Substitutions in a minibinder against a DUF6924 protein

The target is a DUF6924 domain-containing protein from Aliiroseovarius.

Target sequence: MEDTTPFVRTDFSDSSKWKALLEEVSTENEMGFRAFVEPISDSRFDSADPVDVAHEYADAVVVFVVDVHTIQTGEVLCLNGEAPTEQIRAKAKDLWVVENNLSIGNLLFDELVEQVGEDGVLQSLEL

Starting binder: SRREARRKLRRLLRRIVSNLEERYGEDGEFTKEDVRERAEAFMEAFVPGSLDEIDDDELDELIEEVLRER

Here is the predicted structure of the unmutated complex.
């Protein structure tokens, strides 16, 4: 069983979009990669501050938060587990880049920050 | 270090094998070459990265090691 990263729901307004997002990040892309996540849909996190959420998962290298912005745009919030005020957004299709590289230890969080565009969103690989 | 690079590559390979097993089931319808192709694609996509120190022979050895764990 492979290690998993917390994938924490904080917007409970649309269960269909939550389920679709979870399915997308967990499904292999054309290169055969996916994010390895543990979905957490617990109403205690409804509208929670993402930094507080990350503190509950202190052992995680990165914490993913699915908030209202994610539901509207498909862009998942990614918090540095060691420094949760350091945050980026990633499109669902690119979440495997964040998850795999950080969990494997191939890249550091700060190295992913360098790949973020002006809008705060991780730039997609040009494959 | 080289020891760290090998440890990280094993983590990557375990995930690749897990995904292939999920796609094809435990019957092993995939090959070592399927694993190698995915590993090389990942390594090429993220250059420079911690995995750069691993040569072809080491990659092959690690793939065999990971498959034996299964």
């Amino acid at each position: 069983m492979e290690d998993t990263t917390p994938f924490v729901r904080t917007d409970f307004s649309d269960s269909s979009k939550w389920k679709a997002l979870l399915e997308e990040v967990s499904t292999e892309n054309e290169m055969g990669f996916r994010a390895f996540v543990e979905p957490i849909s617990d109403s205690r996190f409804d509208s929670a501050d993402p930094v507080d959420v990350a503190h509950e998962y202190a052992d995680a290298v990165v914490v993913f938060v699915v908030d209202v912005h994610t539901i509207q745009t498909g862009e998942v919030l990614c918090l540095n587990g060691e420094a949760p005020t350091e945050q980026i957004r990633a499109k669902a299709k690119d979440l495997w880049v964040v998850e795999n590289n950080l969990s494997i230890g191939n890249l550091l969080f700060d190295e992913l920050v360098e790949q973020v565009g002006e809008d705060g969103v991780l730039q997609s690989l040009e494959l | 270090s080289r020891r760290e690079a090998r440890r990280k590559l094993r983590r990557l390979l375990r995930r690749i094998v897990s995904n292939l097993e999920e796609r094809y089931g435990e019957d092993g319808e995939f090959t070592k070459e399927d694993v190698r192709e995915r590993a090389e694609a990942f390594m090429e996509a993220f250059v420079p990265g911690s995995l750069d120190e691993i040569d072809d022979d080491e990659l092959d050895e690690l793939i065999e090691e990971v498959l034996r764990e299964r």

Every structure here, and every gain, loss or tie in binding, is computed rather than measured.

1. Is predicted binding gained or reduced with R11K? Result: Gained. In the binder's first helix, Arg11 packs against the target's Ile104 and hydrogen-bonds to its backbone. Lysine keeps the packing, moves the hydrogen bond to the backbone of the target's Ser103 and forms a salt bridge with Asp3, which may explain the gain. This variant becomes the parent sequence, the best design so far.

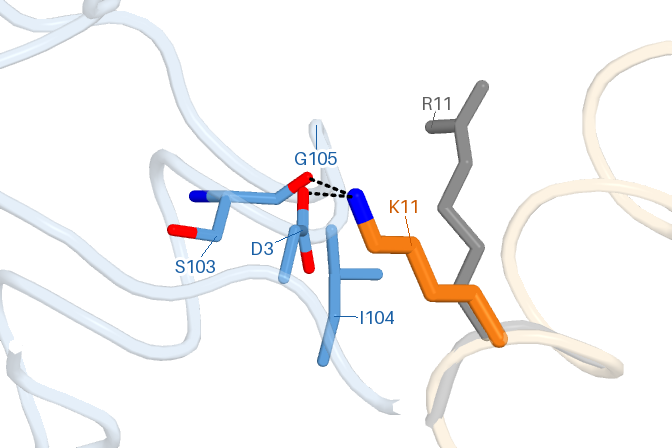
R11K near the target's Asp3, Ser103 and Ile104, with the old side chain gray, the new one orange and target residues blue. In every panel, a dashed line is a polar contact in that particular model; the discussion ignores those that don't recur across predictions.

2. Where does K8S/R15K stand against the parent sequence in predicted binding? Result: Ahead. Ser8 trades lysine's contacts with the target's Ile104 and Gly105 for a hydrogen bond to the Ile104 backbone. Lys15 keeps arginine's contacts with the target's Glu99 and Phe36, but leaves Glu2 and Asp3 to pack against Asn100 and Ile104 and hydrogen-bond to Ser103. Lysine may fit this target helix better, though the substitutions cannot be credited separately. Both are carried forward.

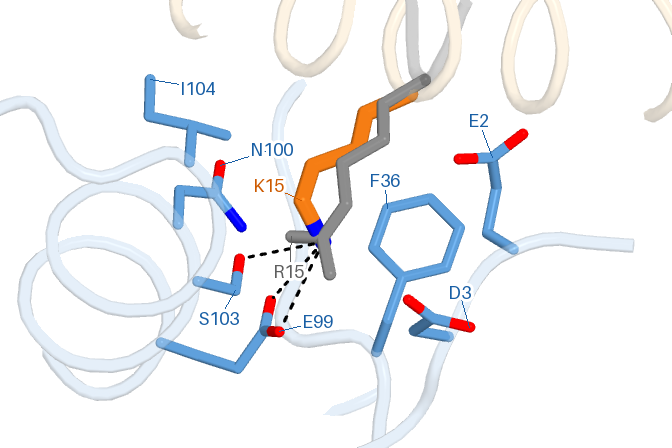
R15K among the target's Phe36, Glu99, Asn100, Ser103 and Ile104.

3. With I63V, would the binder be expected to hold the target more firmly? Result: No, about as firmly. Position 63, in the binder's third helix, makes no lasting target contact with either side chain. The parent sequence stays.

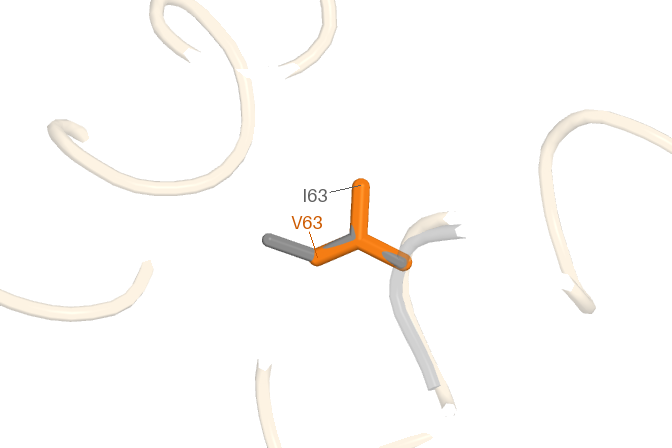
I63V, with no target residue close enough to draw.

4. Does R23A push predicted affinity up or down? Result: Neither, it seems. Alanine gives up the salt bridge from the binder's first helix to the target's Glu28. The binder's Arg38 also pairs with that glutamate, perhaps making Arg23 dispensable. Alanine is not adopted.

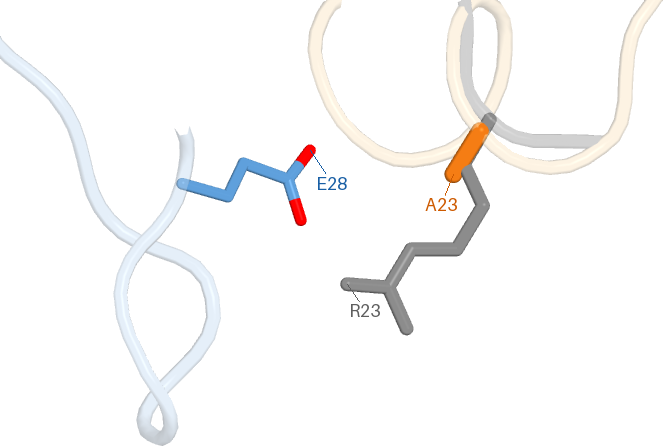
R23A beside the target's Glu28.

5. Does R14A/E22I/R38H/F46Y gain or lose predicted binding? Result: It loses a great deal. Binder position 14 hardly meets the target either way, but Ile22 drops the salt bridge to the target's Arg34. His38, shorter than arginine and mostly uncharged, loses the Glu28 salt bridge and the hydrogen bond to Gly32. In the binder's loop, Tyr46 exchanges the target's Trp96 for Leu107. Any of these losses could contribute, and all four substitutions are discarded.

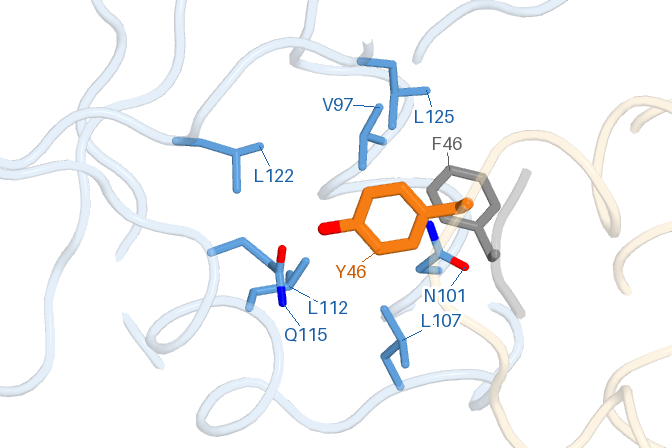
F46Y near the target's Val97, Asn101, Leu107 and Leu125.

6. How does K11R/K15G/G49V/L51F compare with the parent sequence in modelled binding? Result: Far behind. No reliable bound arrangement emerges, so the new contacts are unknown. Glycine removes the whole Lys15 side chain and tends to destabilize helices, making it a plausible cause. However, the binder's Lys11 and the loop beside the target's Asn106 change too. Nothing is kept.

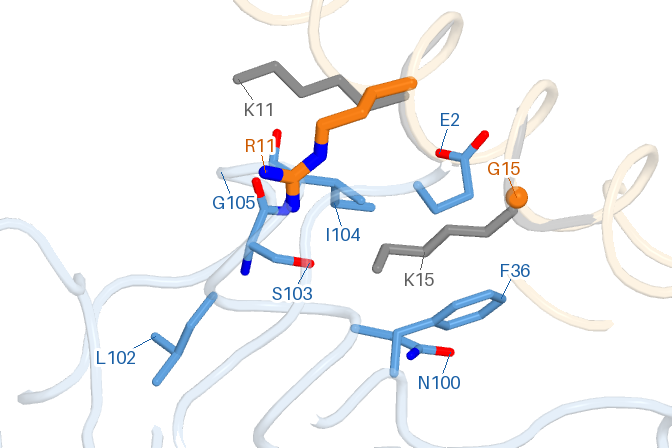
K15G and K11R laid onto the parent's pose, near the target's Phe36, Asn100 and Ile104.

7. Would E22M give a firmer predicted hold? Result: No, about the same. Uncharged methionine only grazes the target's Arg34, where the binder's Glu22 makes a salt bridge. That pairing appears optional, so its loss alone is unlikely to explain trial 5. Glu22 remains.

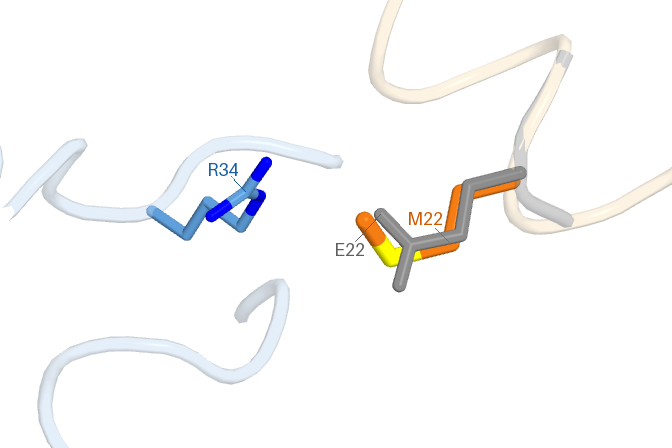
E22M beside the target's Arg34.

8. Which way does E22F/R38Q/F42T/P48R move predicted affinity? Result: Sharply down. In the binder's second helix, Phe42 lies against the target's Phe33, Trp96, Asn100, Asn101 and Ile104, whereas the small threonine reaches only Phe33. Gln38 replaces the Glu28 and Gly32 contacts with a hydrogen bond to the target's Met31 backbone. Phe22 loses the Arg34 pairing, and position 48 stays marginal. The changes at 38 and 42 are the likeliest causes, and the set is dropped.

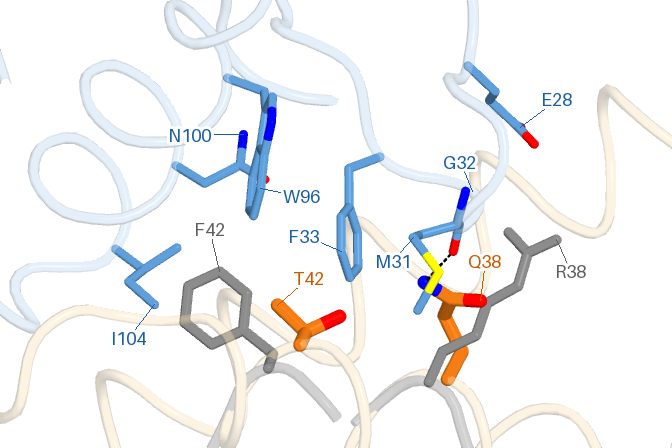
F42T and R38Q near the target's Glu28, Met31, Phe33, Trp96 and Ile104.

9. Is computed binding gained or reduced with K11M? Result: Neither. In the current parent sequence, Lys11 simply packs against the target's Ile104, without the salt bridge seen in trial 1. Methionine packs there too, suggesting that the charge is now unnecessary. Lysine is retained.

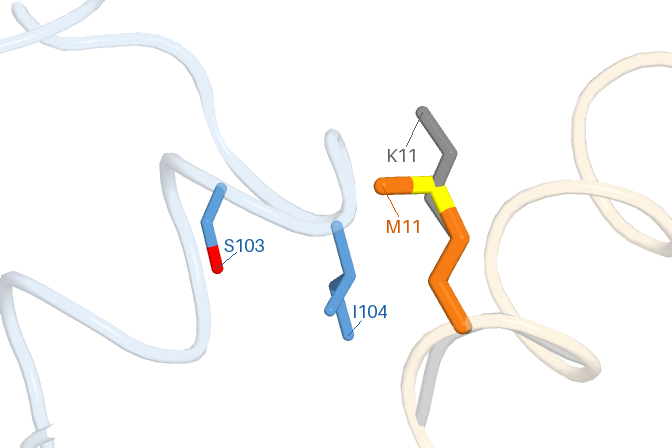
K11M beside the target's Ser103 and Ile104.

10. Where does S8A/N19F fall relative to the parent sequence in predicted binding? Result: Far behind. Ala8 loses the hydrogen bond to the target's Ile104. The binder's Asn19 hydrogen-bonds to the target's Arg34 and Gly32 backbone and packs against Glu28 and Phe36. Phenylalanine rests on Glu28 and Arg34 but has no polar group to replace the amide, which may be the larger cost. Neither substitution is kept.

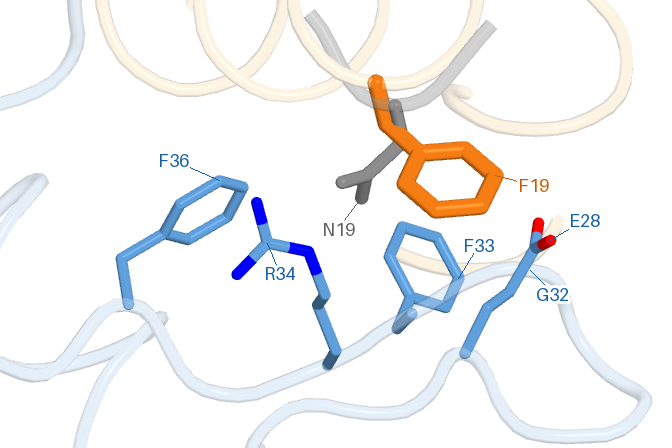
N19F among the target's Glu28, Gly32, Arg34 and Phe36.

11. Would the binder be expected to grip more firmly with S8I? Result: No, about as firmly. Isoleucine swaps serine's hydrogen bond for packing against the target's Ile104, Gly105 and Asn106, while the binder's loop loses some hydrogen bonding to Asn106. Since serine is replaceable, suspicion in trial 10 falls more heavily on N19F. The parent sequence is unchanged.

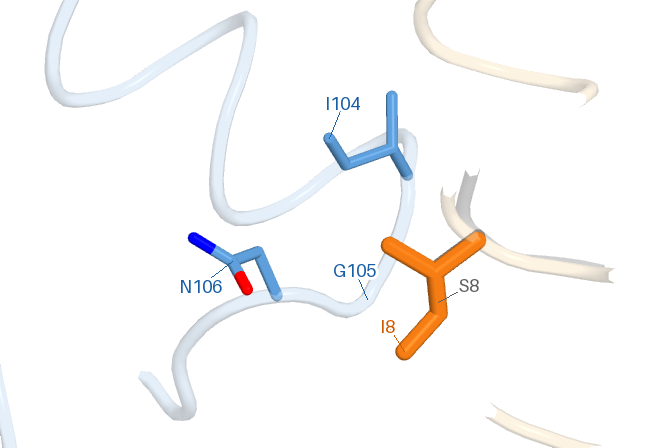
S8I beside the target's Ile104, Gly105 and Asn106.

12. Does K15V send predicted affinity up or down? Result: Steeply down, with no dependable placement on the target. This single substitution isolates the binder's Lys15, whose long chain lies against the target's Phe36, Asn100 and Ile104 while its amino group reaches Glu99 and Ser103. Valine, like glycine in trial 6, lacks both reach and charge, which probably explains the loss. Lys15 stays.

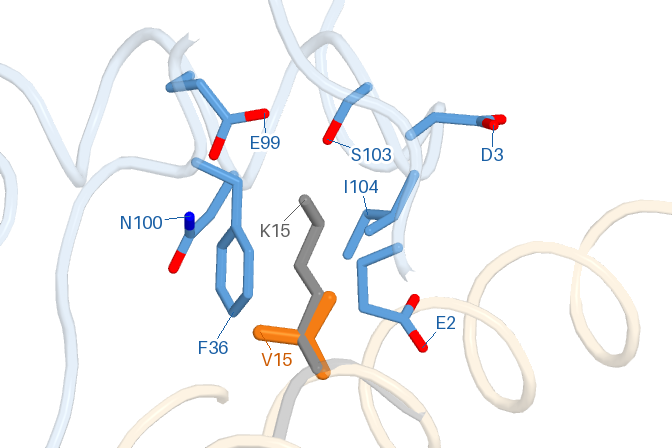
K15V laid onto the parent's pose, near the target's Phe36, Glu99, Ser103 and Ile104.

13. Does A45I add to predicted binding or subtract from it? Result: Neither. At the end of the binder's second helix, alanine only brushes the target's Leu125, while isoleucine packs against Met31, Leu125 and Leu127. The contacts do not explain why this extra hydrophobic packing brings no benefit. It is not carried forward.

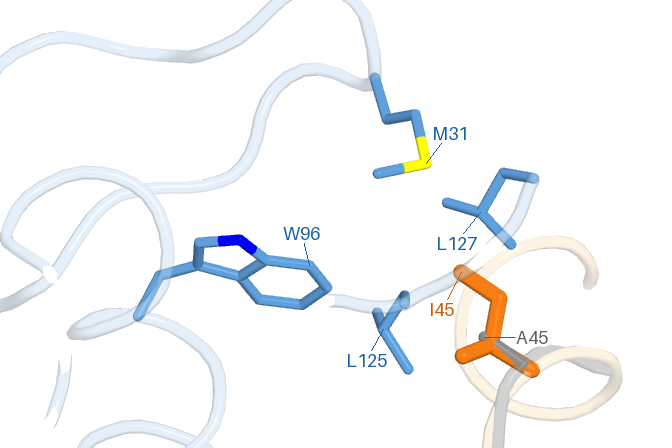
A45I near the target's Met31, Leu125 and Leu127.

14. How does K11N/E22D/A41P/L51I stand against the parent sequence in computed binding? Result: Behind. Asn11, Asp22 and Ile51 preserve the contacts with the target's Ile104, Arg34 and Asn106, respectively, and position 41 still only skims Met31. The binder's Ser18 and Arg70 lose touch with the target's Glu2. Proline may also strain the second helix, but the cause is unresolved. The parent sequence stands.

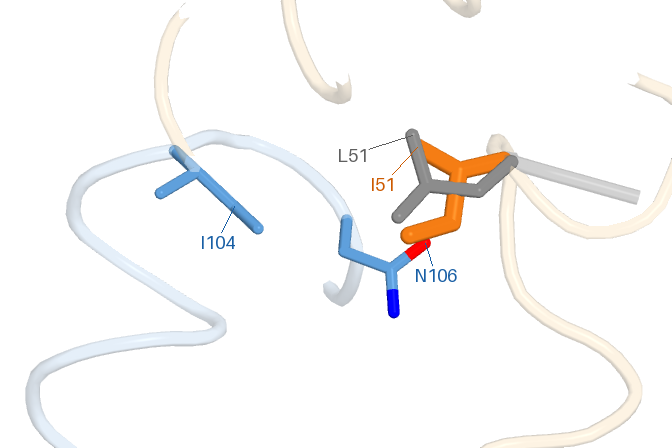
L51I beside the target's Ile104 and Asn106.

15. With E22V/R38Q/F42W/L51Y, would the modelled hold be firmer? Result: No, less firm. Val22 loses the target's Arg34, and Gln38 again trades Glu28 and Gly32 for Met31. Tyr51 gives up leucine's packing and backbone hydrogen bond with the target's Asn106. Trp42 keeps most of phenylalanine's contacts, possibly why the loss is smaller than in trial 8, although other substitutions differ too. None is retained.

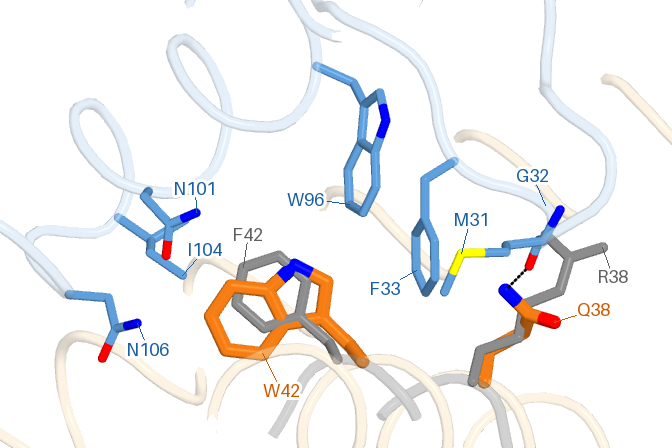
F42W and R38Q near the target's Met31, Gly32, Phe33, Trp96 and Ile104.

16. Does S50G raise or lower predicted affinity? Result: Neither, it seems. In the binder's loop, Ser50 hydrogen-bonds to the target's Asn106 through both backbone and side chain. Glycine keeps only a faint contact, so these bonds appear expendable. Ser50 stays in the parent sequence.

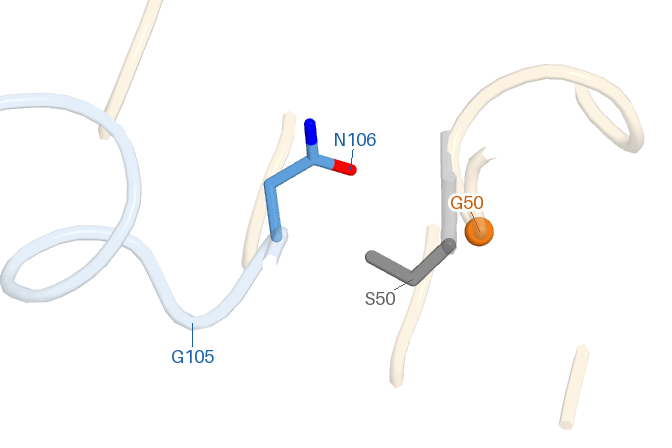
S50G beside the target's Gly105 and Asn106.

17. Is predicted binding gained or reduced with A45L/P48G/S50L/L67W? Result: Gained. Leu45 packs against the target's Met31 and Leu125, which alanine hardly reaches. Leu50 adds packing and a backbone-to-backbone hydrogen bond with the target's Asn106. Gly48 and Trp67 make no lasting target contact, though glycine may let the loop adjust. Since extra packing at 45 did not help in trial 13, the loop may matter, but no substitution is isolated. All four enter the parent sequence.

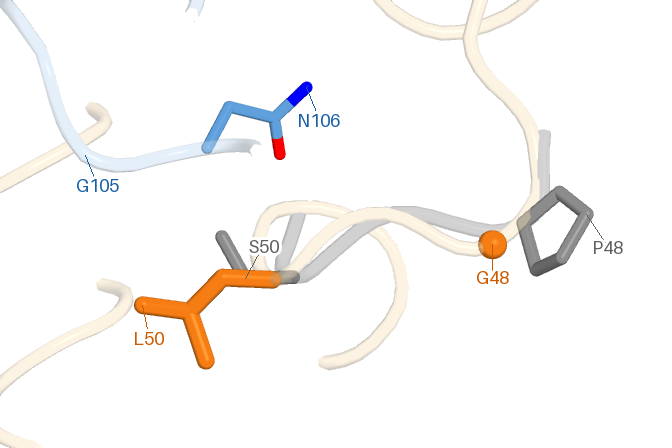
S50L and P48G near the target's Gly105 and Asn106.

18. Where does F42I/G49Y stand relative to the parent sequence in predicted binding? Result: Far behind, and the binder sits differently on the target. Ile42 leaves the site around the target's Phe33, Trp96 and Ile104 for Leu125 and Leu127. Tyr49 meets the target's Phe33, whereas glycine lay near Asn106 and Leu107. Losing the ring at 42 or crowding the loop could each cause the shift. Both substitutions are dropped.

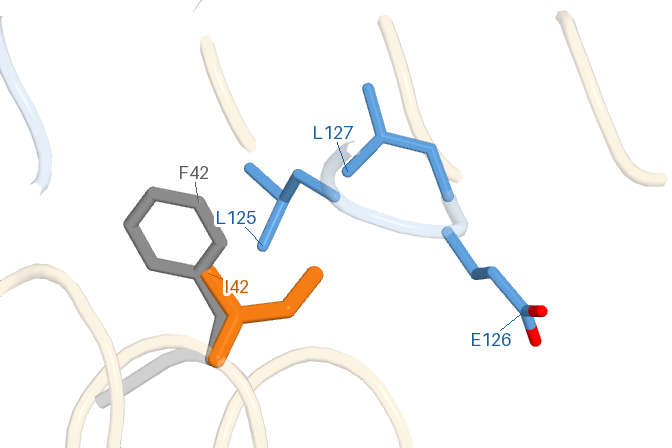
F42I near the target's Leu125, Glu126 and Leu127, with the old binder laid onto the new pose.

The best design overall comes from trial 17 and carries K8S/R11K/R15K/A45L/P48G/S50L/L67W. It is predicted to bind far better than the starting binder, with a confidently modelled interface.

Final binder: SRREARRSLRKLLRKIVSNLEERYGEDGEFTKEDVRERAEAFMELFVGGLLDEIDDDELDELIEEVWRER

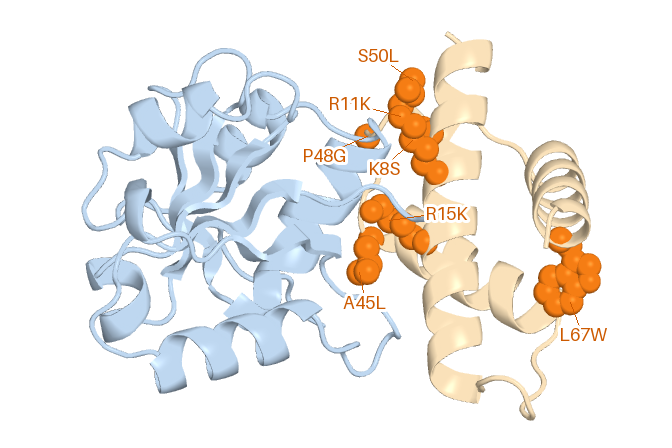
The final complex, with the target pale blue, the binder pale orange and side chains that differ from the start as orange spheres.

What does this target want from a binder? The predictions favor a long, positively charged side chain at binder position 15, preferably lysine, crossing the target's Phe36 and Ile104 to reach Glu99. This is the clearest requirement. Substitutions made in combination also suggest keeping an amide at 19 for the target's Gly32 and Arg34, arginine at 38 for Glu28 and Gly32, and an aromatic ring at 42 against Phe33, Trp96 and Ile104.

Around these, the favored design places Leu12 on the target's Ile104, Leu45 on Met31 and Leu125, Phe46 on Trp96 and Val97, and Leu50 and Leu51 along Asn106. Binder positions 8, 11, 22, 23 and 63 tolerate the single substitutions tried on their parent sequences, so not every salt bridge or hydrogen bond needs preserving.

The predictions argue against short, uncharged residues at 15 and, more tentatively, against phenylalanine at 19, smaller side chains at 38 or 42, proline in the second helix, and bulkier residues at 49 or 51.